# Side-chain swaps in a minibinder against a Ruminococcus DUF6985 domain-containing protein

The binder covered a stretch of aromatic-rich strands and neighbouring acidic loops on its target, a DUF6985 domain-containing protein from Ruminococcus. The 77-residue starting design met this surface mainly through helices 3 and 4.

Target sequence: MSLINKLDVDENGCWSEGTFESKSLYKGKMRTVLFSEDSAAGEYAEKCVAHYNGLSDKPEMCEAIQQGLEKFFLYMYDAWGEMDIYDDIADSLEPVMEGYKSGKKLVSYLSDPTLYVYPNDGHEDEIGYTIEWECPWEPEHQCLIVIRGDEVRYVGTSDGLDPWCGDDEYYCIWDDED

Starting binder: MRELIEELEEKIRNSNPKDTVELLFETAIELLESGAERPDIVYELSRLAGEAGGMSARNARFAAIYGVRKAFRELRQ

Predicted complex (target, then binder):
């Protein structure tokens, strides 16, 4: 039985869109986008959605996601605090900081997710997807989580990275912090 | 990056709307080669796909990510 409700090819023929019931980091109806021209890629997308829906049962991956979000959020919180326009974003940031200090998971403050599936020739047996989120501490550039296999490759701004990039391409500026 | 974004906007407004996705990809290559920051590329391409290309905000976002991802793959070879 298919997890993805329906994959419809975009009018431009460059991707397919569908929805599924997310039971993991996000609860509810969630979008998926398949970046492939191969008609067999739907089976691959099903595997990626199934893997995503199992993330809540993988504590090491959840911890890696939380640690990545902590670095991202704390960096952005400090950066916004130094800017003249802090008042423009304060209503979005301060509830997150309060929740974080009280022990809430940062992923719970992300919204409107899309799961992007990236089939890669020669890697058909390897899970590769990303999750993009609206993000209260980065409203212009959003948040991206990159997953390859059972590894969280990247947590940062949405910058077009996919699971198959070279290791040095997953750079975050807060990784240069003391 | 402004010059390339201004050129893209003109191309989109003067082209068949069905060509917008390809124009985003081609411009993403040029932007990456010029050293533009990747999140700024995704943001600006998405904005233009919507504002000049007439795409919904959601489809503009998908098209921008598609273009940048395709550009990454092209340039890694």
């Amino acid at each position: 039985m298919s997890l993805i409700n329906k994959l419809d090819v975009d009018e431009n023929g460059c991707w397919s869109e569908g929805t599924f019931e997310s039971k993991s980091l996000y609860k509810g109806k969630m979008r998926t986008v398949l970046f492939s021209e191969d008609s067999a890629a739907g089976e691959y997308a099903e595997k990626c959605v199934a893997h995503y829906n199992g993330l809540s049962d993988k504590p090491e991956m959840c911890e890696a996601i939380q640690q990545g979000l902590e670095k991202f959020f704390l960096y952005m919180y400090d950066a916004w605090g130094e800017m003249d326009i802090y008042d423009d974003i304060a209503d979005s940031l301060e509830p997150v900081m309060e929740g974080y200090k009280s022990g809430k998971k940062l992923v719970s403050y992300l919204s409107d997710p899309t799961l992007y599936v990236y089939p890669n020739d020669g890697h058909e047996d390897e899970i590769g997807y990303t999750i993009e989120w609206e993000c209260p501490w980065e409203p212009e550039h959003q948040c991206l989580i990159v997953i390859r296999g059972d590894e969280v490759r990247y947590v940062g701004t949405s910058d077009g990275l996919d699971p198959w990039c070279g290791d040095d391409e997953y750079y975050c500026i807060w990784d240069d912090e003391d | 990056m402004r010059e390339l974004i201004e050129e893209l906007e003109e191309k989109i407004r003067n082209s068949n709307p069905k060509d917008t996705v390809e124009l985003l990809f081609e411009t993403a290559i040029e932007l990456l080669e010029s050293g533009a920051e990747r999140p700024d590329i995704v943001y600006e391409l998405s904005r233009l796909a919507g504002e000049a290309g007439g795409m919904s905000a959601r489809n503009a976002r998908f098209a921008a990510i598609y273009g940048v991802r395709k550009a990454f793959r092209e340039l890694r070879q």

All structures and binding effects were computed, and experiments might show otherwise. Throughout, swapped residues belong to the binder and their contact partners to the target.

## 1. p.Pro39Ala

Pro39, in helix 3, rested against the target's His141, Thr157 and Asp159. The model suggested that p.Pro39Ala raised affinity, and this candidate became the working design. Ala39 kept His141 and Asp159 without adding partners, so the benefit may have come from a less constrained backbone.

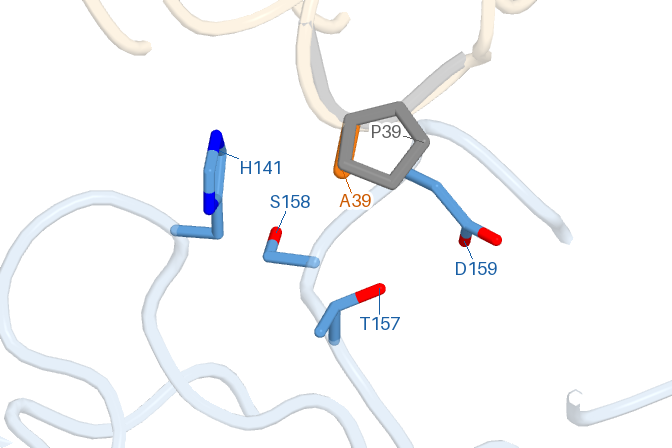
The p.Pro39Ala swap, with the old side chain gray, the new one orange, and target His141, Thr157, Ser158 and Asp159 blue. Only one of the repeated predictions is pictured each time, with dashes for its possible hydrogen bonds; a bond that most other predictions lack is treated as absent in the text.

## 2. p.Val42Leu

Val42, in helix 3, touched target Asp159. In silico, the p.Val42Leu variant's affinity was on par with the working design, which was retained. Leucine met the same residue, suggesting that its extra carbon fitted but added little.

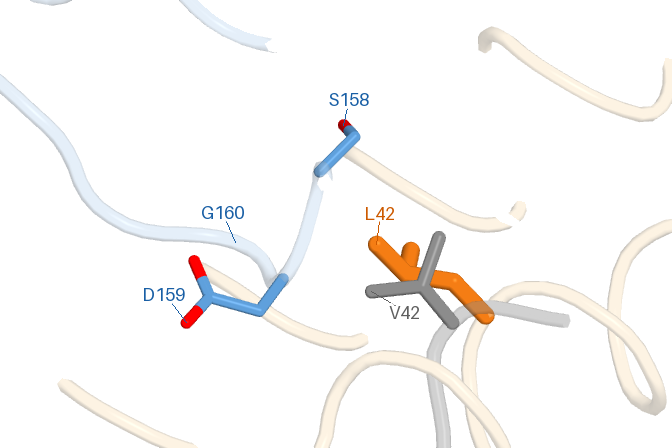
The p.Val42Leu swap beside target Ser158, Asp159 and Gly160.

## 3. p.Arg69Pro, p.Phe72Asp and p.Arg73Ile

In helix 4, Arg69 lay against target Phe35 and Tyr118 and formed a salt bridge with Asp162. Phe72 covered Gly160 and Leu161, and Arg73 hydrogen-bonded to Asn120. Modelled with the target, this candidate appeared a far weaker binder and was dropped. It could not be placed reliably. Proline may have distorted the helix, while losing arginines and adding aspartate probably suited the acidic surface poorly.

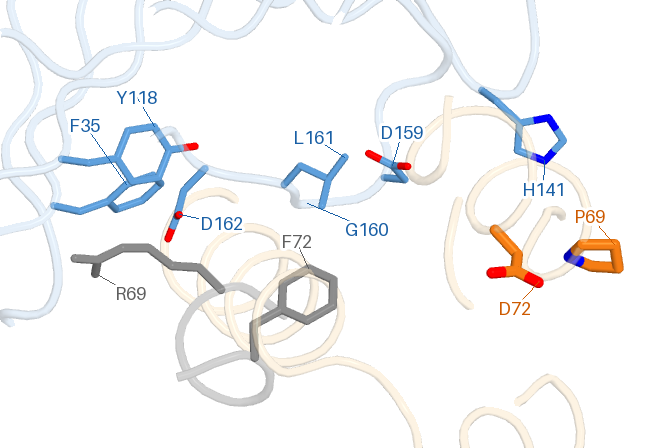
The p.Arg69Pro and p.Phe72Asp swaps, overlaid on the earlier pose near target Phe35, Tyr118, Leu161 and Asp162.

## 4. p.Arg38Leu, p.Ile65Gln and p.Val68Ile

Arg38, in helix 3, paired with target Asp159, touched Leu161 and hydrogen-bonded to the Glu169 backbone. In helix 4, Ile65 sat against Phe35 and Tyr116, while Val68 grazed Asp159 and Gly160. The model suggested much lower affinity, and the swaps were discarded. No dependable binding geometry emerged. Losing a charge pair and making an apolar contact polar could both have contributed.

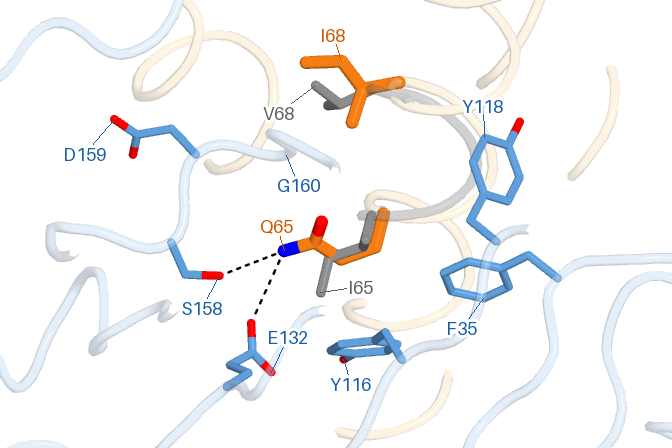
The p.Ile65Gln and p.Val68Ile swaps with target Phe35, Tyr116, Asp159 and Gly160.

## 5. p.Ser46Ala, p.Phe62Thr and p.Tyr66Phe

Ser46, in helix 3, had no lasting target contact. In helix 4, Phe62 touched Trp15, Glu17, Val33, Thr114 and Tyr116, and Tyr66 touched Cys14 and Phe35. In silico, affinity improved over the working design, and all three swaps were carried forward.

Thr62 stayed against Trp15, Val33 and Tyr116 while hydrogen-bonding to Arg31 and Tyr116. Phe66 added Trp15 to its partners, and Ala46 remained unengaged. A small hydroxyl-bearing residue may suit this partly polar patch, although no swap was tested separately.

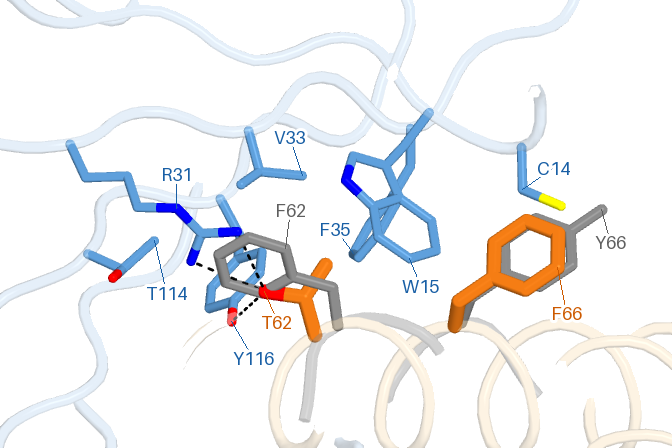
The p.Phe62Thr and p.Tyr66Phe swaps among target Trp15, Arg31, Phe35 and Tyr116.

## 6. p.Asp40Leu

Asp40, in helix 3, hydrogen-bonded to target His141. In the modelled complex, the p.Asp40Leu variant seemed a much weaker binder, and it was set aside. The binder shifted, leaving Leu40 against Asp159. Leucine's side chain cannot hydrogen-bond, so the swap probably removed a link that positioned the helix.

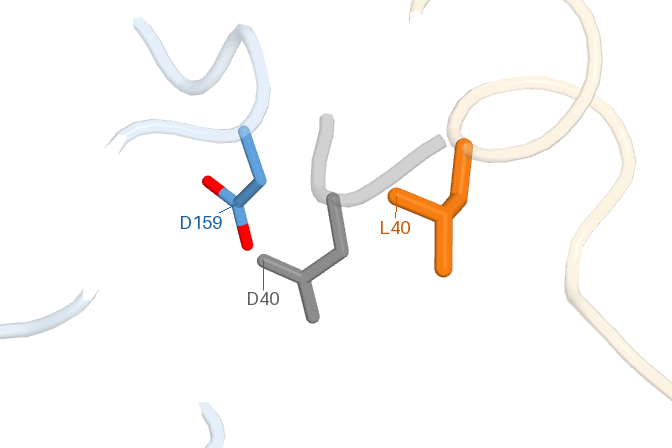
The p.Asp40Leu swap near target Asp159, with the old binder overlaid on the new pose.

## 7. p.Val42Leu, p.Tyr43Lys and p.Ile65Tyr

In helix 3, Val42 touched target Asp159 and Tyr43 touched Glu140, while Ile65 in helix 4 met Phe35 and Tyr116. The model suggested a steep fall in affinity, so the working design stood. The candidate's placement was uncertain. Since p.Val42Leu alone had been tolerated, lost aromatic packing at position 43 or crowding at 65 seemed likelier causes.

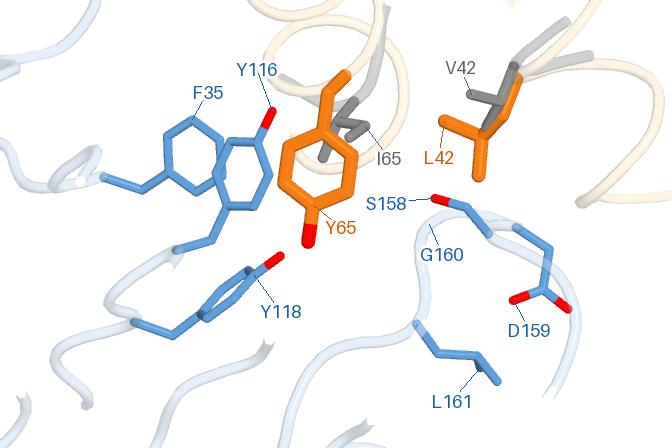
The p.Ile65Tyr and p.Val42Leu swaps, overlaid on the earlier pose near target Phe35, Tyr116 and Asp159.

## 8. p.Lys70Thr

Lys70, in helix 4, made no persistent target contact. In silico, the p.Lys70Thr variant's affinity roughly matched that of the working design, which stayed unchanged. Threonine found no partner either, plausibly explaining the indifference.

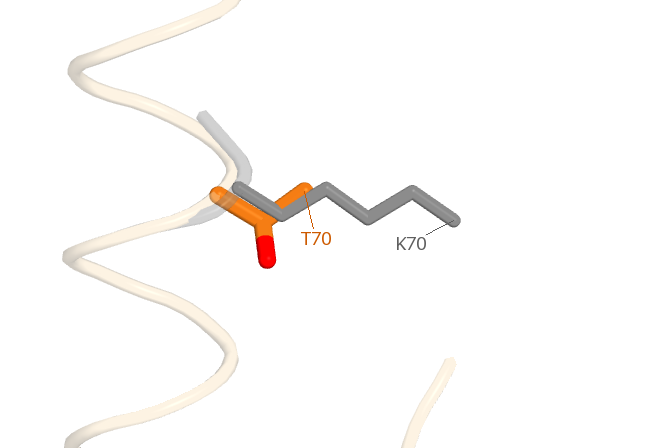
The p.Lys70Thr swap, with no target residue near enough to draw.

## 9. p.Lys18Glu, p.Gly67Ala and p.Lys70Thr

Lys18 in helix 2, like Gly67 and Lys70 in helix 4, lacked a regular target partner. Modelled in complex, this candidate appeared a stronger binder and became the working design.

None of the new residues engaged the target steadily, but binder Arg38 gained a salt bridge and backbone hydrogen bond with Asp159, plus contact with Leu161. Direct contacts at the swapped sites did not explain the gain. Alanine favors helices more than glycine does and may have steadied helix 4, but its effect was not isolated.

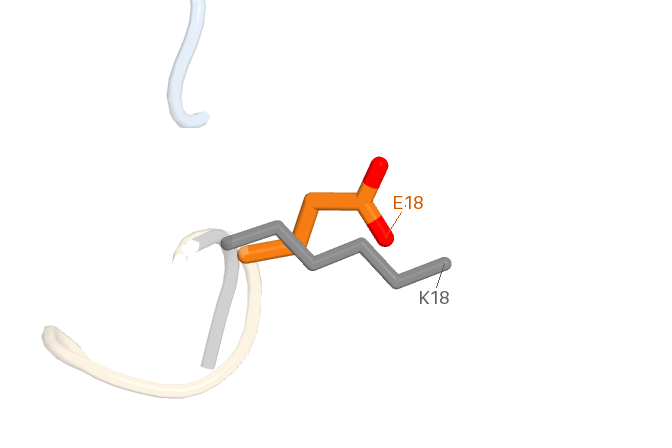
The p.Lys18Glu swap, with no target residue within drawing range.

## 10. p.Ala39Pro

Ala39 lay against target His141 and Asp159. The model suggested that restoring proline left affinity far lower, and alanine was kept. The binder moved, Pro39 had no consistent partner, and binder Arg38 lost Asp159. Proline's rigid ring probably hindered the fit of helix 3, in agreement with candidate 1.

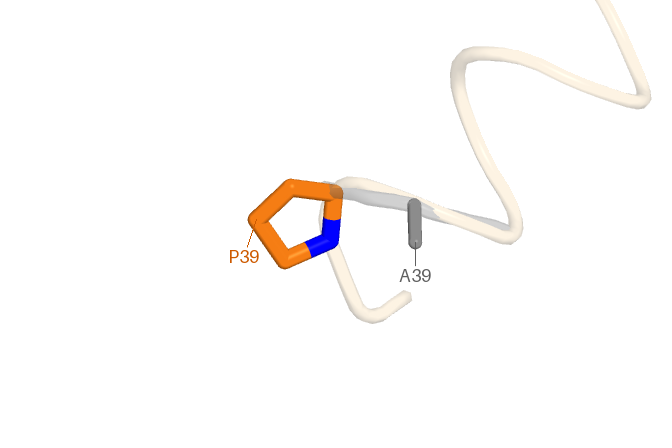
The p.Ala39Pro swap, with the old binder overlaid on the new pose.

## 11. p.Thr62Pro, p.Ile65Glu and p.Leu75Glu

In helix 4, Thr62 nestled among target Trp15, Val33, Phe35 and Tyr116, hydrogen-bonding to Arg31 and Tyr116. Ile65 touched Phe35 and Tyr116, and Leu75 was unengaged. In silico, affinity declined sharply, and the candidate was dropped.

Pro62 lacked the hydrogen bonds, and Glu75 found no partner. Glu65 kept Tyr116 and bonded to Ser158, but left Phe35 and sat against Glu132. Charge repulsion and a strained helix were both plausible costs.

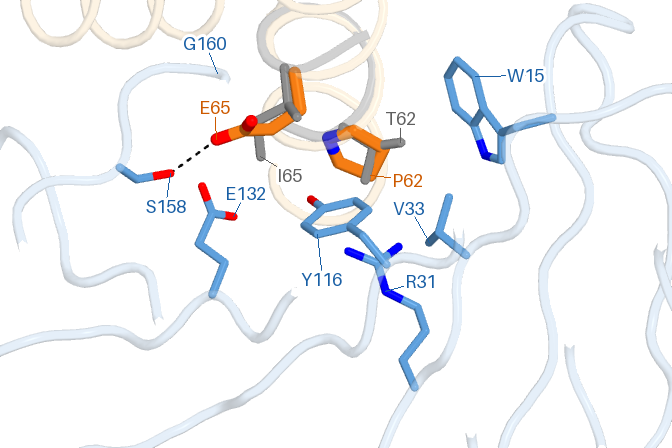
The p.Thr62Pro and p.Ile65Glu swaps with target Trp15, Arg31, Tyr116 and Glu132.

## 12. p.Arg61Tyr

Arg61, in helix 4, leaned on target Gln142. The modelled p.Arg61Tyr variant seemed a far weaker binder and was not adopted. Tyrosine kept Gln142 and hydrogen-bonded to the Glu140 backbone, but binder Arg38 lost its salt bridge to Asp159. Positive charge near this acidic region may have been worth more than the added bond.

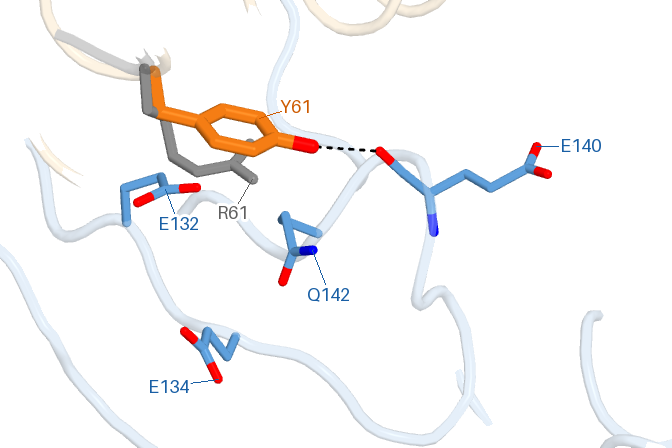
The p.Arg61Tyr swap beside target Glu132, Glu134, Glu140 and Gln142.

## 13. p.Val42Tyr, p.Ala63Trp and p.Arg73Tyr

Val42 touched target Asp159, while in helix 4 Ala63 faced Trp15 and Arg73 paired with Asp162. The model suggested greatly reduced affinity, and the swaps were discarded. Tyr42 spread across Ser158 to Gly160 and Trp63 reached Cys14 and Trp15, but Tyr73 lost the salt bridge. The larger rings may also have displaced neighbours, since binder Val21 lost Cys14.

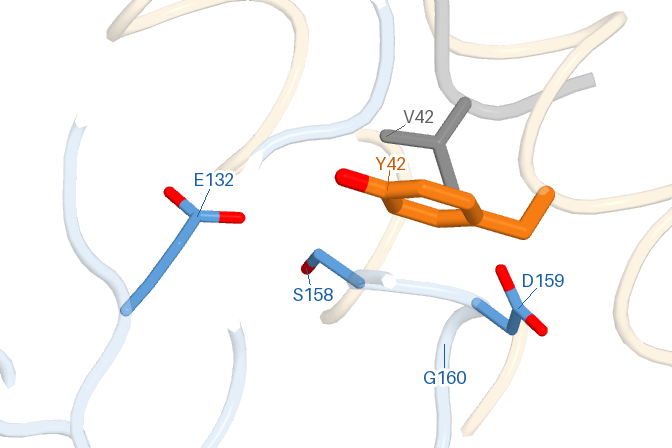
The p.Val42Tyr swap with target Glu132, Ser158, Asp159 and Gly160.

## 14. p.Val21Ser, p.Asp40Leu and p.Ala63Tyr

Val21, in helix 2, contacted target Asn12, Cys14 and Trp15. Asp40 bonded to His141, and Ala63 touched Trp15. In silico, affinity fell far below that of the working design, which was retained.

Tyr63 kept Trp15 and hydrogen-bonded to Asp10 and Asn12, but Ser21 only brushed Cys14 and Leu40 scarcely reached His141. Given candidate 6, p.Asp40Leu could have sufficed for the loss, leaving the other swaps' effects unresolved.

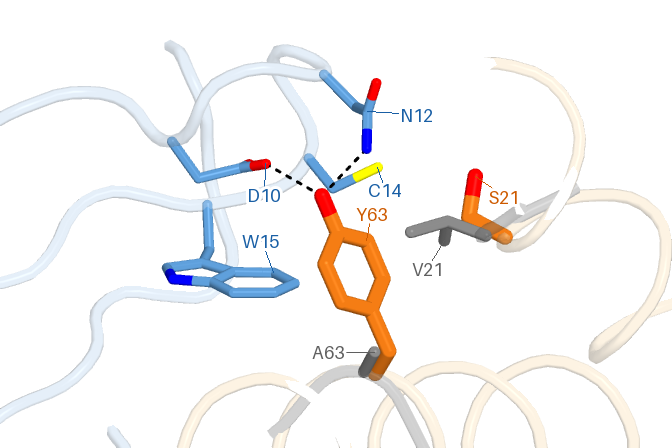
The p.Ala63Tyr and p.Val21Ser swaps near target Asp10, Asn12, Cys14 and Trp15.

## 15. p.Arg38Leu

Arg38 held target Asp159 by a salt bridge and a hydrogen bond to its backbone, and also touched Leu161. Modelled with the target, the p.Arg38Leu variant appeared a much weaker binder and was set aside. Leucine made no lasting contact and the binder repositioned, suggesting that arginine had anchored helix 3 to the acidic loop.

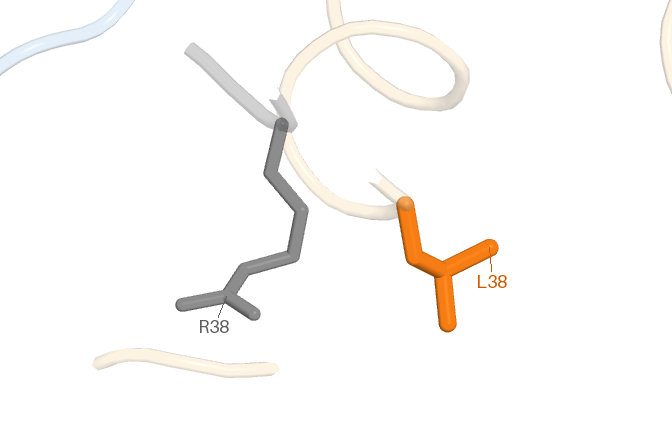
The p.Arg38Leu swap, with the old binder overlaid on the new pose.

## 16. p.Arg76Met

Arg76, near the end of helix 4, formed a salt bridge with target Glu169. The model suggested that p.Arg76Met left affinity about where it was, and the working design was kept. Methionine had no steady partner, but binder Arg38 picked up Glu169, perhaps compensating.

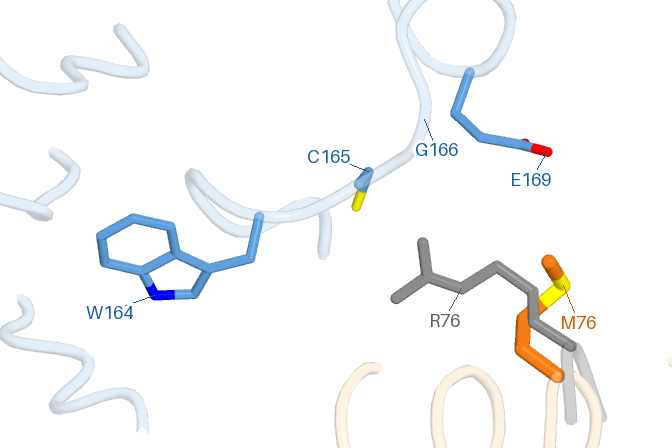
The p.Arg76Met swap with target Trp164, Cys165, Gly166 and Glu169.

## The resulting design and the target's preferences

Candidate 9 was the best overall, with predicted binding far stronger than at the start. It carried p.Lys18Glu, p.Pro39Ala, p.Ser46Ala, p.Phe62Thr, p.Tyr66Phe, p.Gly67Ala and p.Lys70Thr.

Final binder: MRELIEELEEKIRNSNPEDTVELLFETAIELLESGAERADIVYELARLAGEAGGMSARNARTAAIFAVRTAFRELRQ

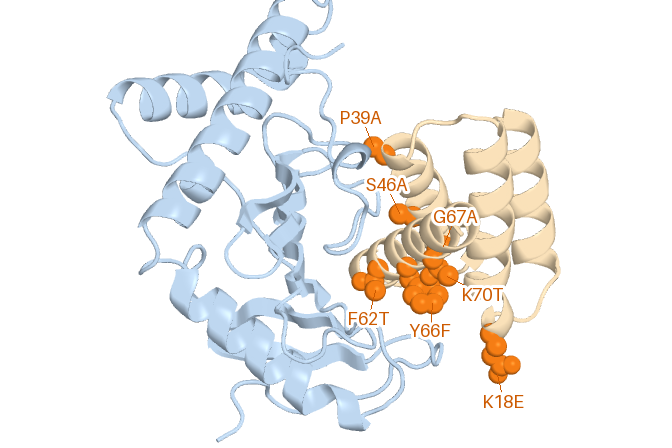
The final complex, with the target pale blue, the binder pale orange, and side chains differing from the start as orange spheres.

Single swaps gave the clearest guidance. In binder helix 3, the predictions favored arginine at 38 against target Asp159, alanine over proline at 39, and aspartate at 40 to hydrogen-bond with target His141. In helix 4, they favored arginine over tyrosine at 61. Positions 42, 70 and 76 tolerated the single swaps tried.

Grouped swaps suggested, less firmly, that the target's aromatic patch preferred a small hydrogen-bonding threonine at binder position 62 beside apolar Ile65 and Phe66, with binder Arg69 and Arg73 facing target Asp162. Overall, the predictions favored avoiding proline in the contacting helices, acidic residues directly opposite target carboxylates, and bulky replacements that added contacts at the expense of the existing anchors.